# Designing a minibinder against a Bacteroidia zinc-binding protein

Target sequence: MEAKLSGCDKKSVKVVFACSGTADVGELSDLVARKLQKKMKVQMKCLASVGAGVPEMIDSIRGAKILVIDGCSKDCGKLILCKNEISDFTHLRLTELGYTKGATLADAHNVDAVYEVASALL

Starting binder: SLAYRTEILQRSLAEANQVETLEEMAALRDKYIAEIEEDAAEEDKEPLIRMVRAIERIHTFGIEARNQ

A model of the two together, with the target as the first chain:
Amino acid sequence: MEAKLSGCDKKSVKVVFACSGTADVGELSDLVARKLQKKMKVQMKCLASVGAGVPEMIDSIRGAKILVIDGCSKDCGKLILCKNEISDFTHLRLTELGYTKGATLADAHNVDAVYEVASALL
Amino acid sequence: SLAYRTEILQRSLAEANQVETLEEMAALRDKYIAEIEEDAAEEDKEPLIRMVRAIERIHTFGIEARNQ
Repeated sequence: MEAKLSGCDKKSVKVVFACSGTADVGELSDLVARKLQKKMKVQMKCLASVGAGVPEMIDSIRGAKILVIDGCSKDCGKLILCKNEISDFTHLRLTELGYTKGATLADAHNVDAVYEVASALL
Repeated sequence: SLAYRTEILQRSLAEANQVETLEEMAALRDKYIAEIEEDAAEEDKEPLIRMVRAIERIHTFGIEARNQ
């Protein structure tokens, strides 16, 4: 119990990644991540740097509270983190929320709704 | 706790993906809000209720779009 409540400075750091592919759900994931950074104490970081295995990026997120937002079942963001041995993260897949790839507007209504779900996970 | 919030999310989505009507969605929302009010730690209540209402909005939009 007390270990769970012990402060860890890395756990106070909150990071969000979005797999910002060209699909509509990818655009939605990107806009949500940007809103999280604007409205909360959350840093949106570069998923490409993780994919490239940049050591200082990997070191900077190890132990942080991480949310990964993927648009569809390809789970590119999740796979990139796992490939680089980062497995301690929360994953949100937009098609699992009820959105359909190819039929999803990345408008303010949807951004606001996904933001509410995502913010509860951070 | 994050574990609790994630469990509520996963369970509510599994049910939400099976509802077909606005009446079913409203009942699901009310069920989860009631559970959260009774069981959740105080710091989790507002975030989880907002999350459940957001899930309702997402599915309501889809139901209405299919009915046009």

The structures and effects on binding described here are a prediction model's estimates, plausible perhaps, but never measured.

## Around target Leu97, Glu116 and Ala120

Variant 1. How does L13T/A54K compare with the template, the best design so far (here, the starting binder)?

Result: It is predicted to diminish binding greatly. In binder helix 1, Thr13 still meets target Leu97, but offers less nonpolar surface than leucine. In helix 3, Lys54 keeps alanine's contacts with target Ala113 and Glu116 and adds a salt bridge to Asp112. Exposed salt bridges compete with water, so this one may contribute little.

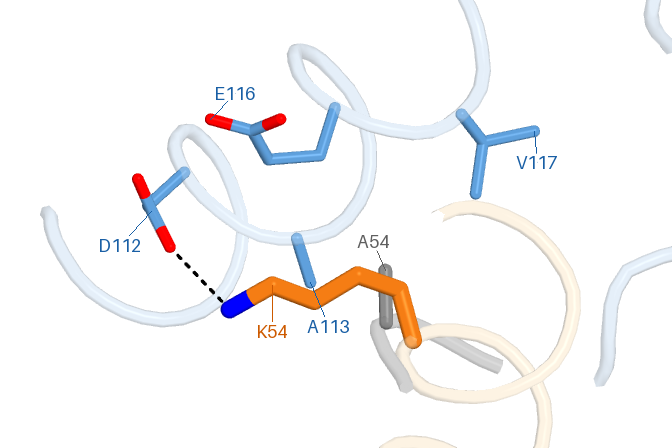
A54K beside target Asp112, Ala113, Glu116 and Val117, with the old side chain gray, the new one orange and target residues blue. The close-ups each come from a single predicted structure, whose polar contacts are dashed; only those that persist from model to model count as bonds in the text.

Variant 2. What does R5M/R50K do?

Result: It scores far below the template, and the model cannot place it reliably. Binder Arg5 had hydrogen-bonded to the backbone of target Ala120, which methionine's side chain cannot replicate. Lysine keeps the charge that paired Arg50 with target Glu116, making position 5 the likelier cause.

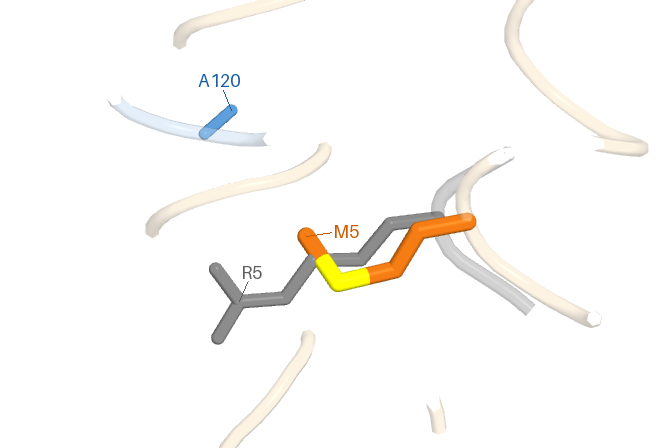
R5M near target Ala120.

Variant 3. What if R50K comes with a different partner, as R50K/A54I?

Result: Predicted affinity decreases. Binder Lys50 preserves the salt bridge to target Glu116, and Ile54 additionally reaches Val117. But although contacts grow around target residues 96–98, binder Pro47 and Met51 leave Ala120, and Leu9 leaves Val117. The bulkier isoleucine may wedge the helices apart.

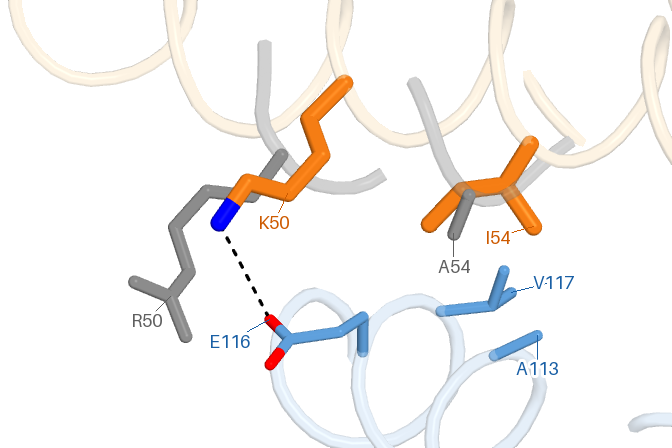
A54I and R50K with target Ala113, Glu116 and Val117.

## The nonpolar center and its neighbors

Variant 4. What follows from T6I/L9F, both in helix 1?

Result: A predicted gain makes this the new template. Binder Thr6 only grazed target Leu121, whereas Ile6 rests against Thr90. Phe9 keeps leucine's contacts with target Val117 and Leu121 and extends to Leu92. The larger side chains probably cover this hydrophobic patch more fully, though their shares cannot be separated.

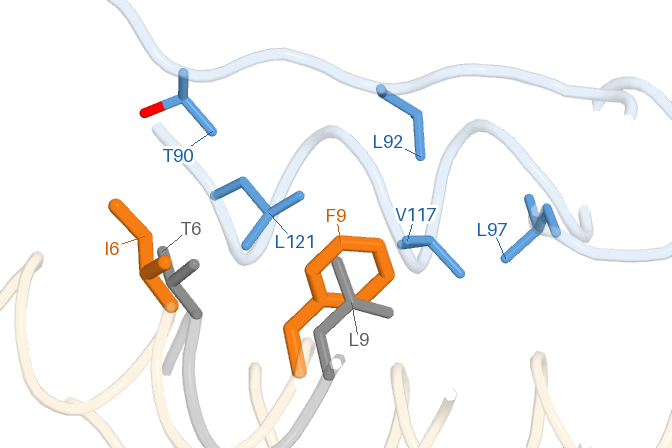
L9F and T6I among target Thr90, Leu92, Leu97, Val117 and Leu121.

Variant 5. How does L48F/R57I fare in helix 3?

Result: The predicted effect is strongly negative. Binder Phe48 presses against target Ala120, which leucine only brushed, while Ile57 gives up arginine's contact with Ala113 and just skims His109. Binder Arg5 and Pro47 lose Ala120, and Leu2 loses Leu121, suggesting that the ring displaces its neighbors.

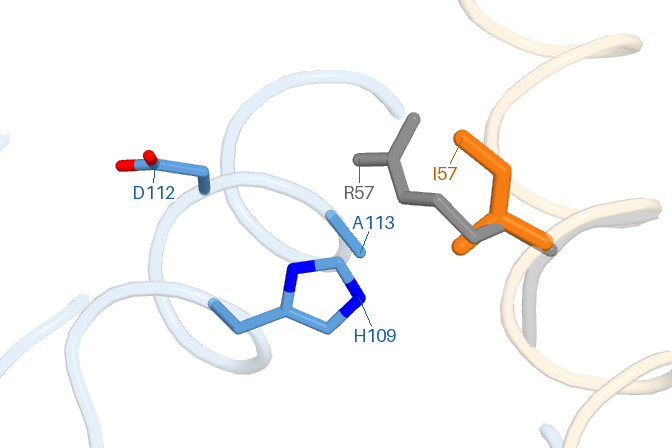
R57I near target His109, Asp112 and Ala113.

Variant 6. What about two more aromatic rings, L13Y/M51F?

Result: This is a large predicted loss, with no dependable binding arrangement. Binder Leu13 had lain against target Glu96 and Leu97, and Met51 against Val117 and Ala120. Rigid rings may not fit where these slimmer side chains do.

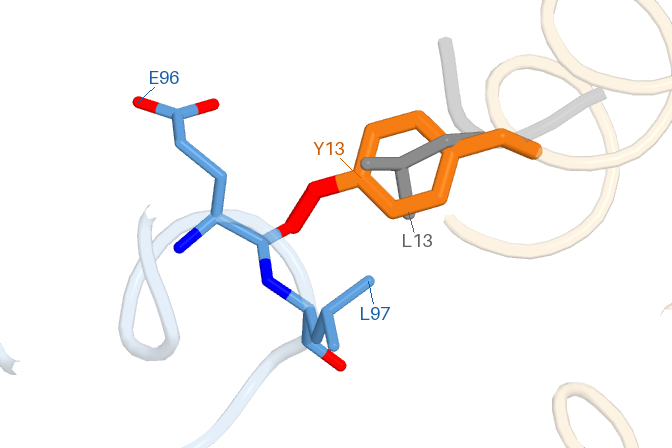
L13Y beside target Glu96 and Leu97.

Variant 7. What happens with R5F/M51R?

Result: It scores far below the template, and its placement is uncertain. Phe5 cannot supply arginine's hydrogen bond to target Ala120. Arg51 brings a charge to the nonpolar surface of target Val117 and Ala120, where shedding water would be costly. Either change could be responsible.

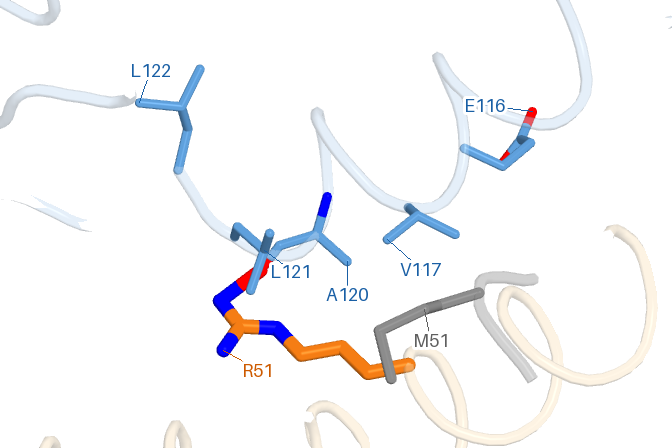
M51R with target Glu116, Val117, Ala120, Leu121 and Leu122.

Variant 8. How does helix 3 respond to I55L/I58Y?

Result: Predicted affinity decreases sharply, and no trustworthy complex emerges. Binder Ile55 lay just within reach of target Leu97 and Val117, while Ile58 nestled among Leu97, Gly98, Tyr99 and Ala113. Tyrosine may be too large for that space.

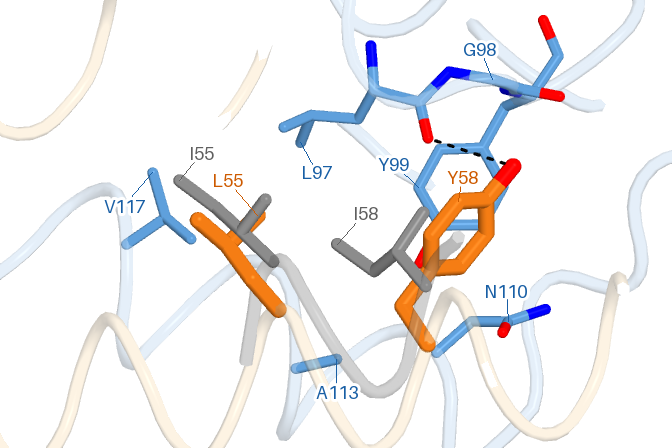
I58Y and I55L with target Leu97, Gly98, Tyr99, Asn110, Ala113 and Val117.

Variant 9. What do two tyrosines in helix 1, L13Y/N17Y, bring?

Result: They bring a large predicted loss. Binder Tyr13 keeps leucine's contacts with target Glu96 and Leu97 and adds a hydrogen bond to the Glu96 backbone. Tyr17, like asparagine, hardly reaches Glu96. These contacts do not explain the drop.

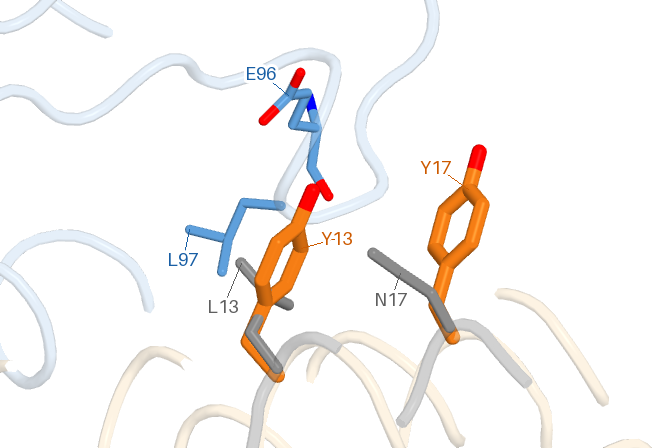
L13Y and N17Y near target Glu96 and Leu97.

Variant 10. Where does F9L/L13H stand?

Result: It scores well below the template. Binder Leu9 retains target Val117 and Leu121 but falls short of Leu92. His13 keeps leucine's partners and hydrogen-bonds to the backbone of target Glu96. That bond apparently cannot make up for reduced hydrophobic coverage.

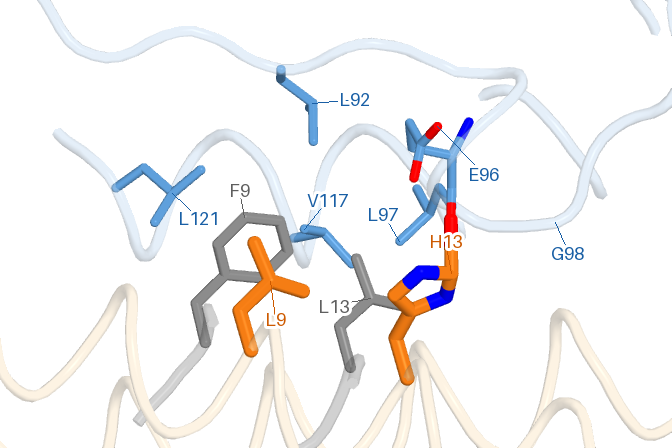
F9L and L13H with target Leu92, Glu96, Leu97, Gly98, Val117 and Leu121.

## The rim and the positions it surrounds

Variant 11. What is the effect of two glutamines, N17Q/F61Q?

Result: The pair is predicted to boost binding and becomes the template. One carbon longer than asparagine, binder Gln17 turns a faint contact with target Glu96 into a hydrogen bond to its backbone. Phe61 had no lasting partner, while Gln61 lightly meets target His109 and Asn110. Flexible amides plausibly suit these polar edges.

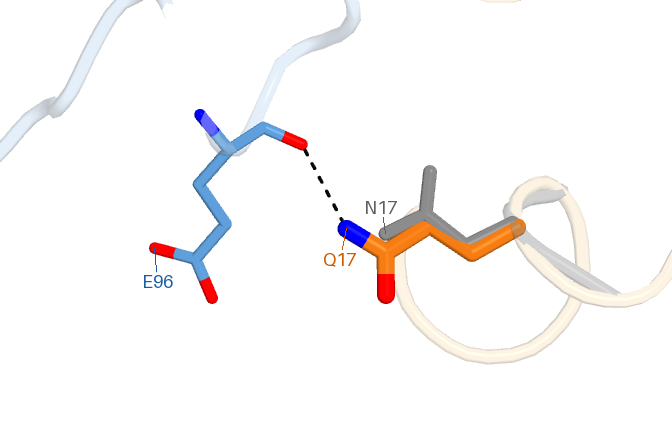
N17Q beside target Glu96.

Variant 12. What does L2N/P47A do?

Result: Predicted binding is essentially unchanged, and the template stays. Binder Asn2 trades leucine's contact with target Leu121 for a hydrogen bond to Lys65. Ala47 meets target Ala120 as proline did. Both positions seem tolerant, unless their effects cancel.

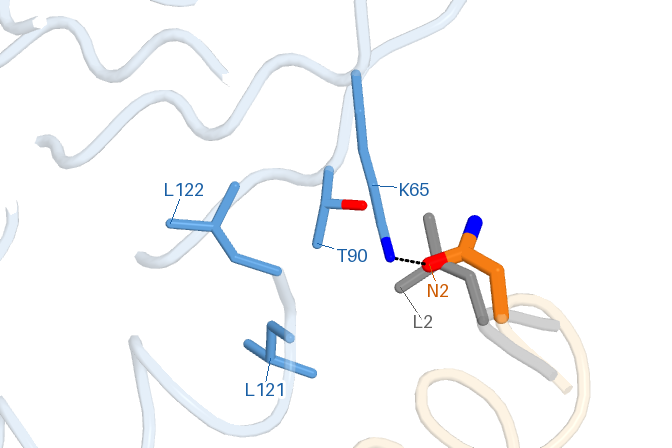
L2N with target Lys65, Thr90, Leu121 and Leu122.

Variant 13. What if two side chains shrink, as in I55V/I58A?

Result: The predicted effect is strongly negative. Binder Val55 stays marginal to target Leu97 and Val117, while Ala58 keeps Leu97 and Tyr99 but loses Gly98 and Ala113. New contacts from binder Leu2 and Arg5 to target Leu122 do not rescue it. Together with variant 8, this suggests that position 58 needs a medium-sized side chain, although position 55 changed both times.

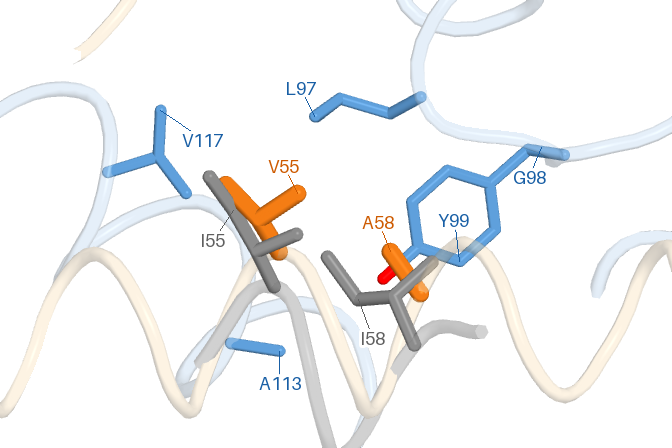
I58A and I55V with target Leu97, Gly98, Tyr99, Ala113 and Val117.

Variant 14. How does F9L/A54P compare?

Result: Predicted affinity decreases steeply. Binder Leu9 again misses target Leu92, and Gln17 loses its hydrogen bond. Pro54 adds target Val117 to alanine's contacts, but proline lacks the backbone NH that a helix relies on and may distort helix 3.

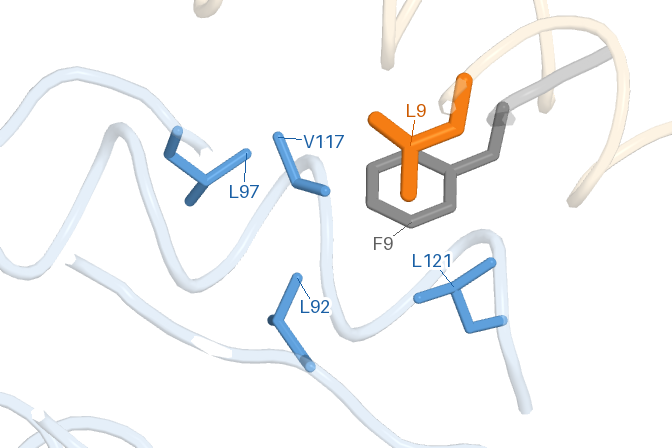
F9L among target Leu92, Leu97, Val117 and Leu121.

Variant 15. What comes of F9I/L13E?

Result: It is predicted to diminish binding substantially. Of phenylalanine's target partners, binder Ile9 keeps only Leu121, losing Leu92 and Val117. Glu13 keeps leucine's contacts but puts a negative charge beside acidic target Glu96 and nonpolar Leu97, probably a poor match for both.

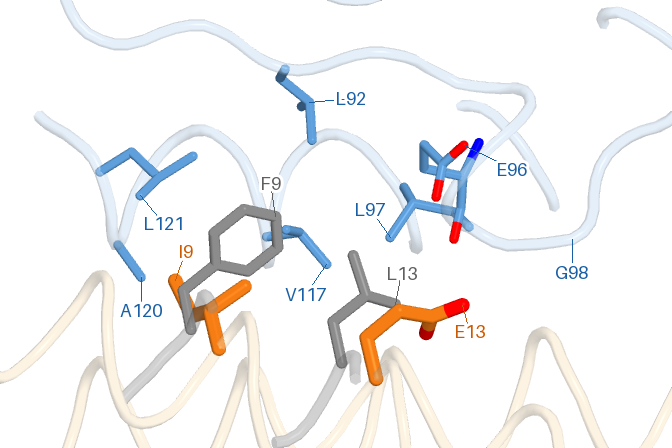
F9I and L13E with target Leu92, Glu96, Leu97, Gly98, Val117, Ala120 and Leu121.

Variant 16. And M51E/R57L, in helix 3?

Result: It scores far below the template, without a reliable docked position. Glutamate replaces the methionine that covered target Val117 and Ala120, and leucine removes a positive charge that hovered near target Asp112 and Glu116. Aromatic, basic and acidic replacements of binder Met51 have now all accompanied uncertain placement, suggesting a need for a flexible, nonpolar chain.

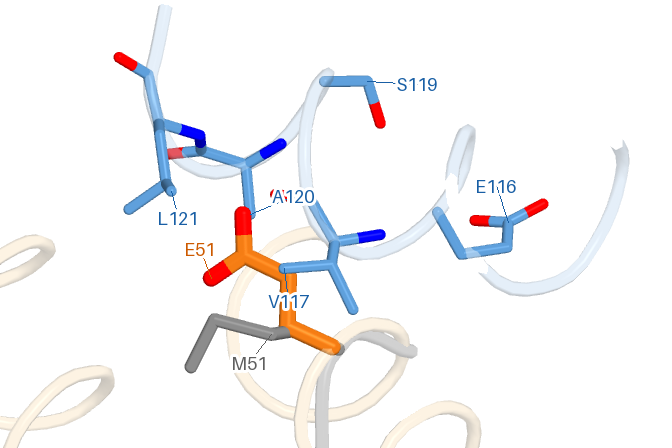
M51E, laid onto the template's pose, with target Glu116, Val117, Ser119, Ala120 and Leu121.

## Beside the target's Gly98 loop

Variant 17. What does H59Q/G62L do toward the end of helix 3?

Result: The predicted effect is positive, and both changes enter the template. Binder Gln59 gives up histidine's hydrogen bond to the backbone of target Leu97. Leu62, however, lies against target Gly98, where glycine made no stable contact, and binder Gln61 now hydrogen-bonds to target Asn110. Leucine may help both by covering the loop and by favoring a helix more than glycine does.

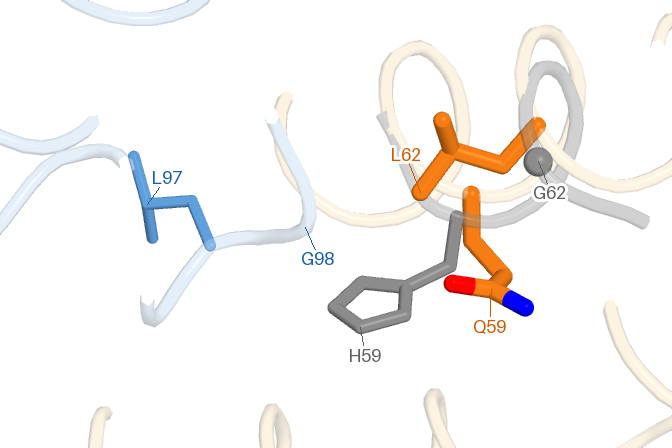
G62L and H59Q near target Leu97 and Gly98.

Variant 18. How does T21D/L62N fare?

Result: A large predicted loss follows. Binder position 21, in a loop, stays clear of the target with either residue. Asn62 keeps target Gly98, adds Tyr99 and hydrogen-bonds to the Leu97 backbone, but the binder shifts. Despite new contacts from binder Ile6 and Glu7, Phe9 loses target Leu92, Leu2 loses Leu121, and Arg5 loses Ala120. The new bond may favor a poorer overall fit.

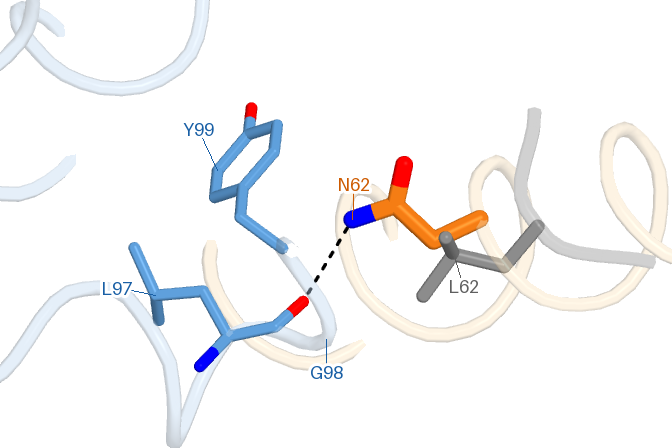
L62N with target Leu97, Gly98 and Tyr99.

## What this target wants from a binder

The best design is variant 17, carrying T6I/L9F/N17Q/H59Q/F61Q/G62L. It scores far above the starting binder, and its interface is predicted with confidence.

Final binder: SLAYRIEIFQRSLAEAQQVETLEEMAALRDKYIAEIEEDAAEEDKEPLIRMVRAIERIQTQLIEARNQ

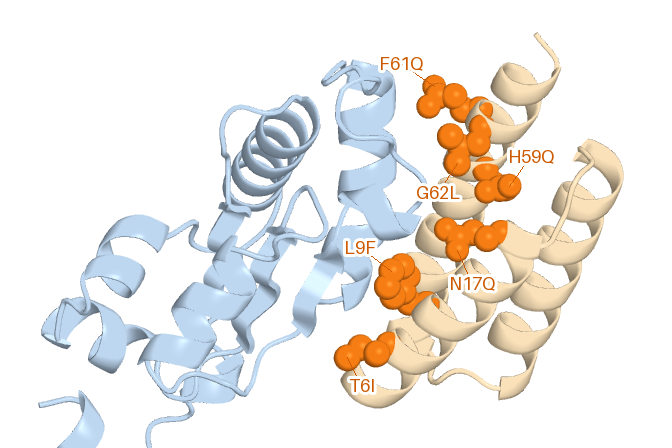
The final complex, with the target pale blue, the binder pale orange and side chains that differ from the start as orange spheres.

Changes always came in pairs, so preferences at single positions are inferences.

The predictions favor a closely fitted hydrophobic center. In helix 1, binder Phe9 spans target Leu92, Leu97, Val117 and Leu121, flanked by Ile6 on Thr90 and Leu13 on Leu97. Helix 3 supplies flexible Met51 over target Val117 and Ala120, small Ala54 against Ala113 and Glu116, medium-sized Ile58 among Leu97, Tyr99 and Ala113, and Leu62 over Gly98.

At the rim, they favor long polar side chains: binder Arg5 to the backbone of target Ala120, a positive residue at 50 for Glu116, Gln17 to the Glu96 backbone, and Gln61 to His109 and Asn110. Binder positions 2 and 47 appear more forgiving.

They disfavor shrinking binder Phe9, putting polar or aromatic residues at 13, charges or rings at 51, larger residues or proline at 54, and either tyrosine or alanine at 58. An extra hydrogen bond or salt bridge is not expected to repay a disturbed hydrophobic fit.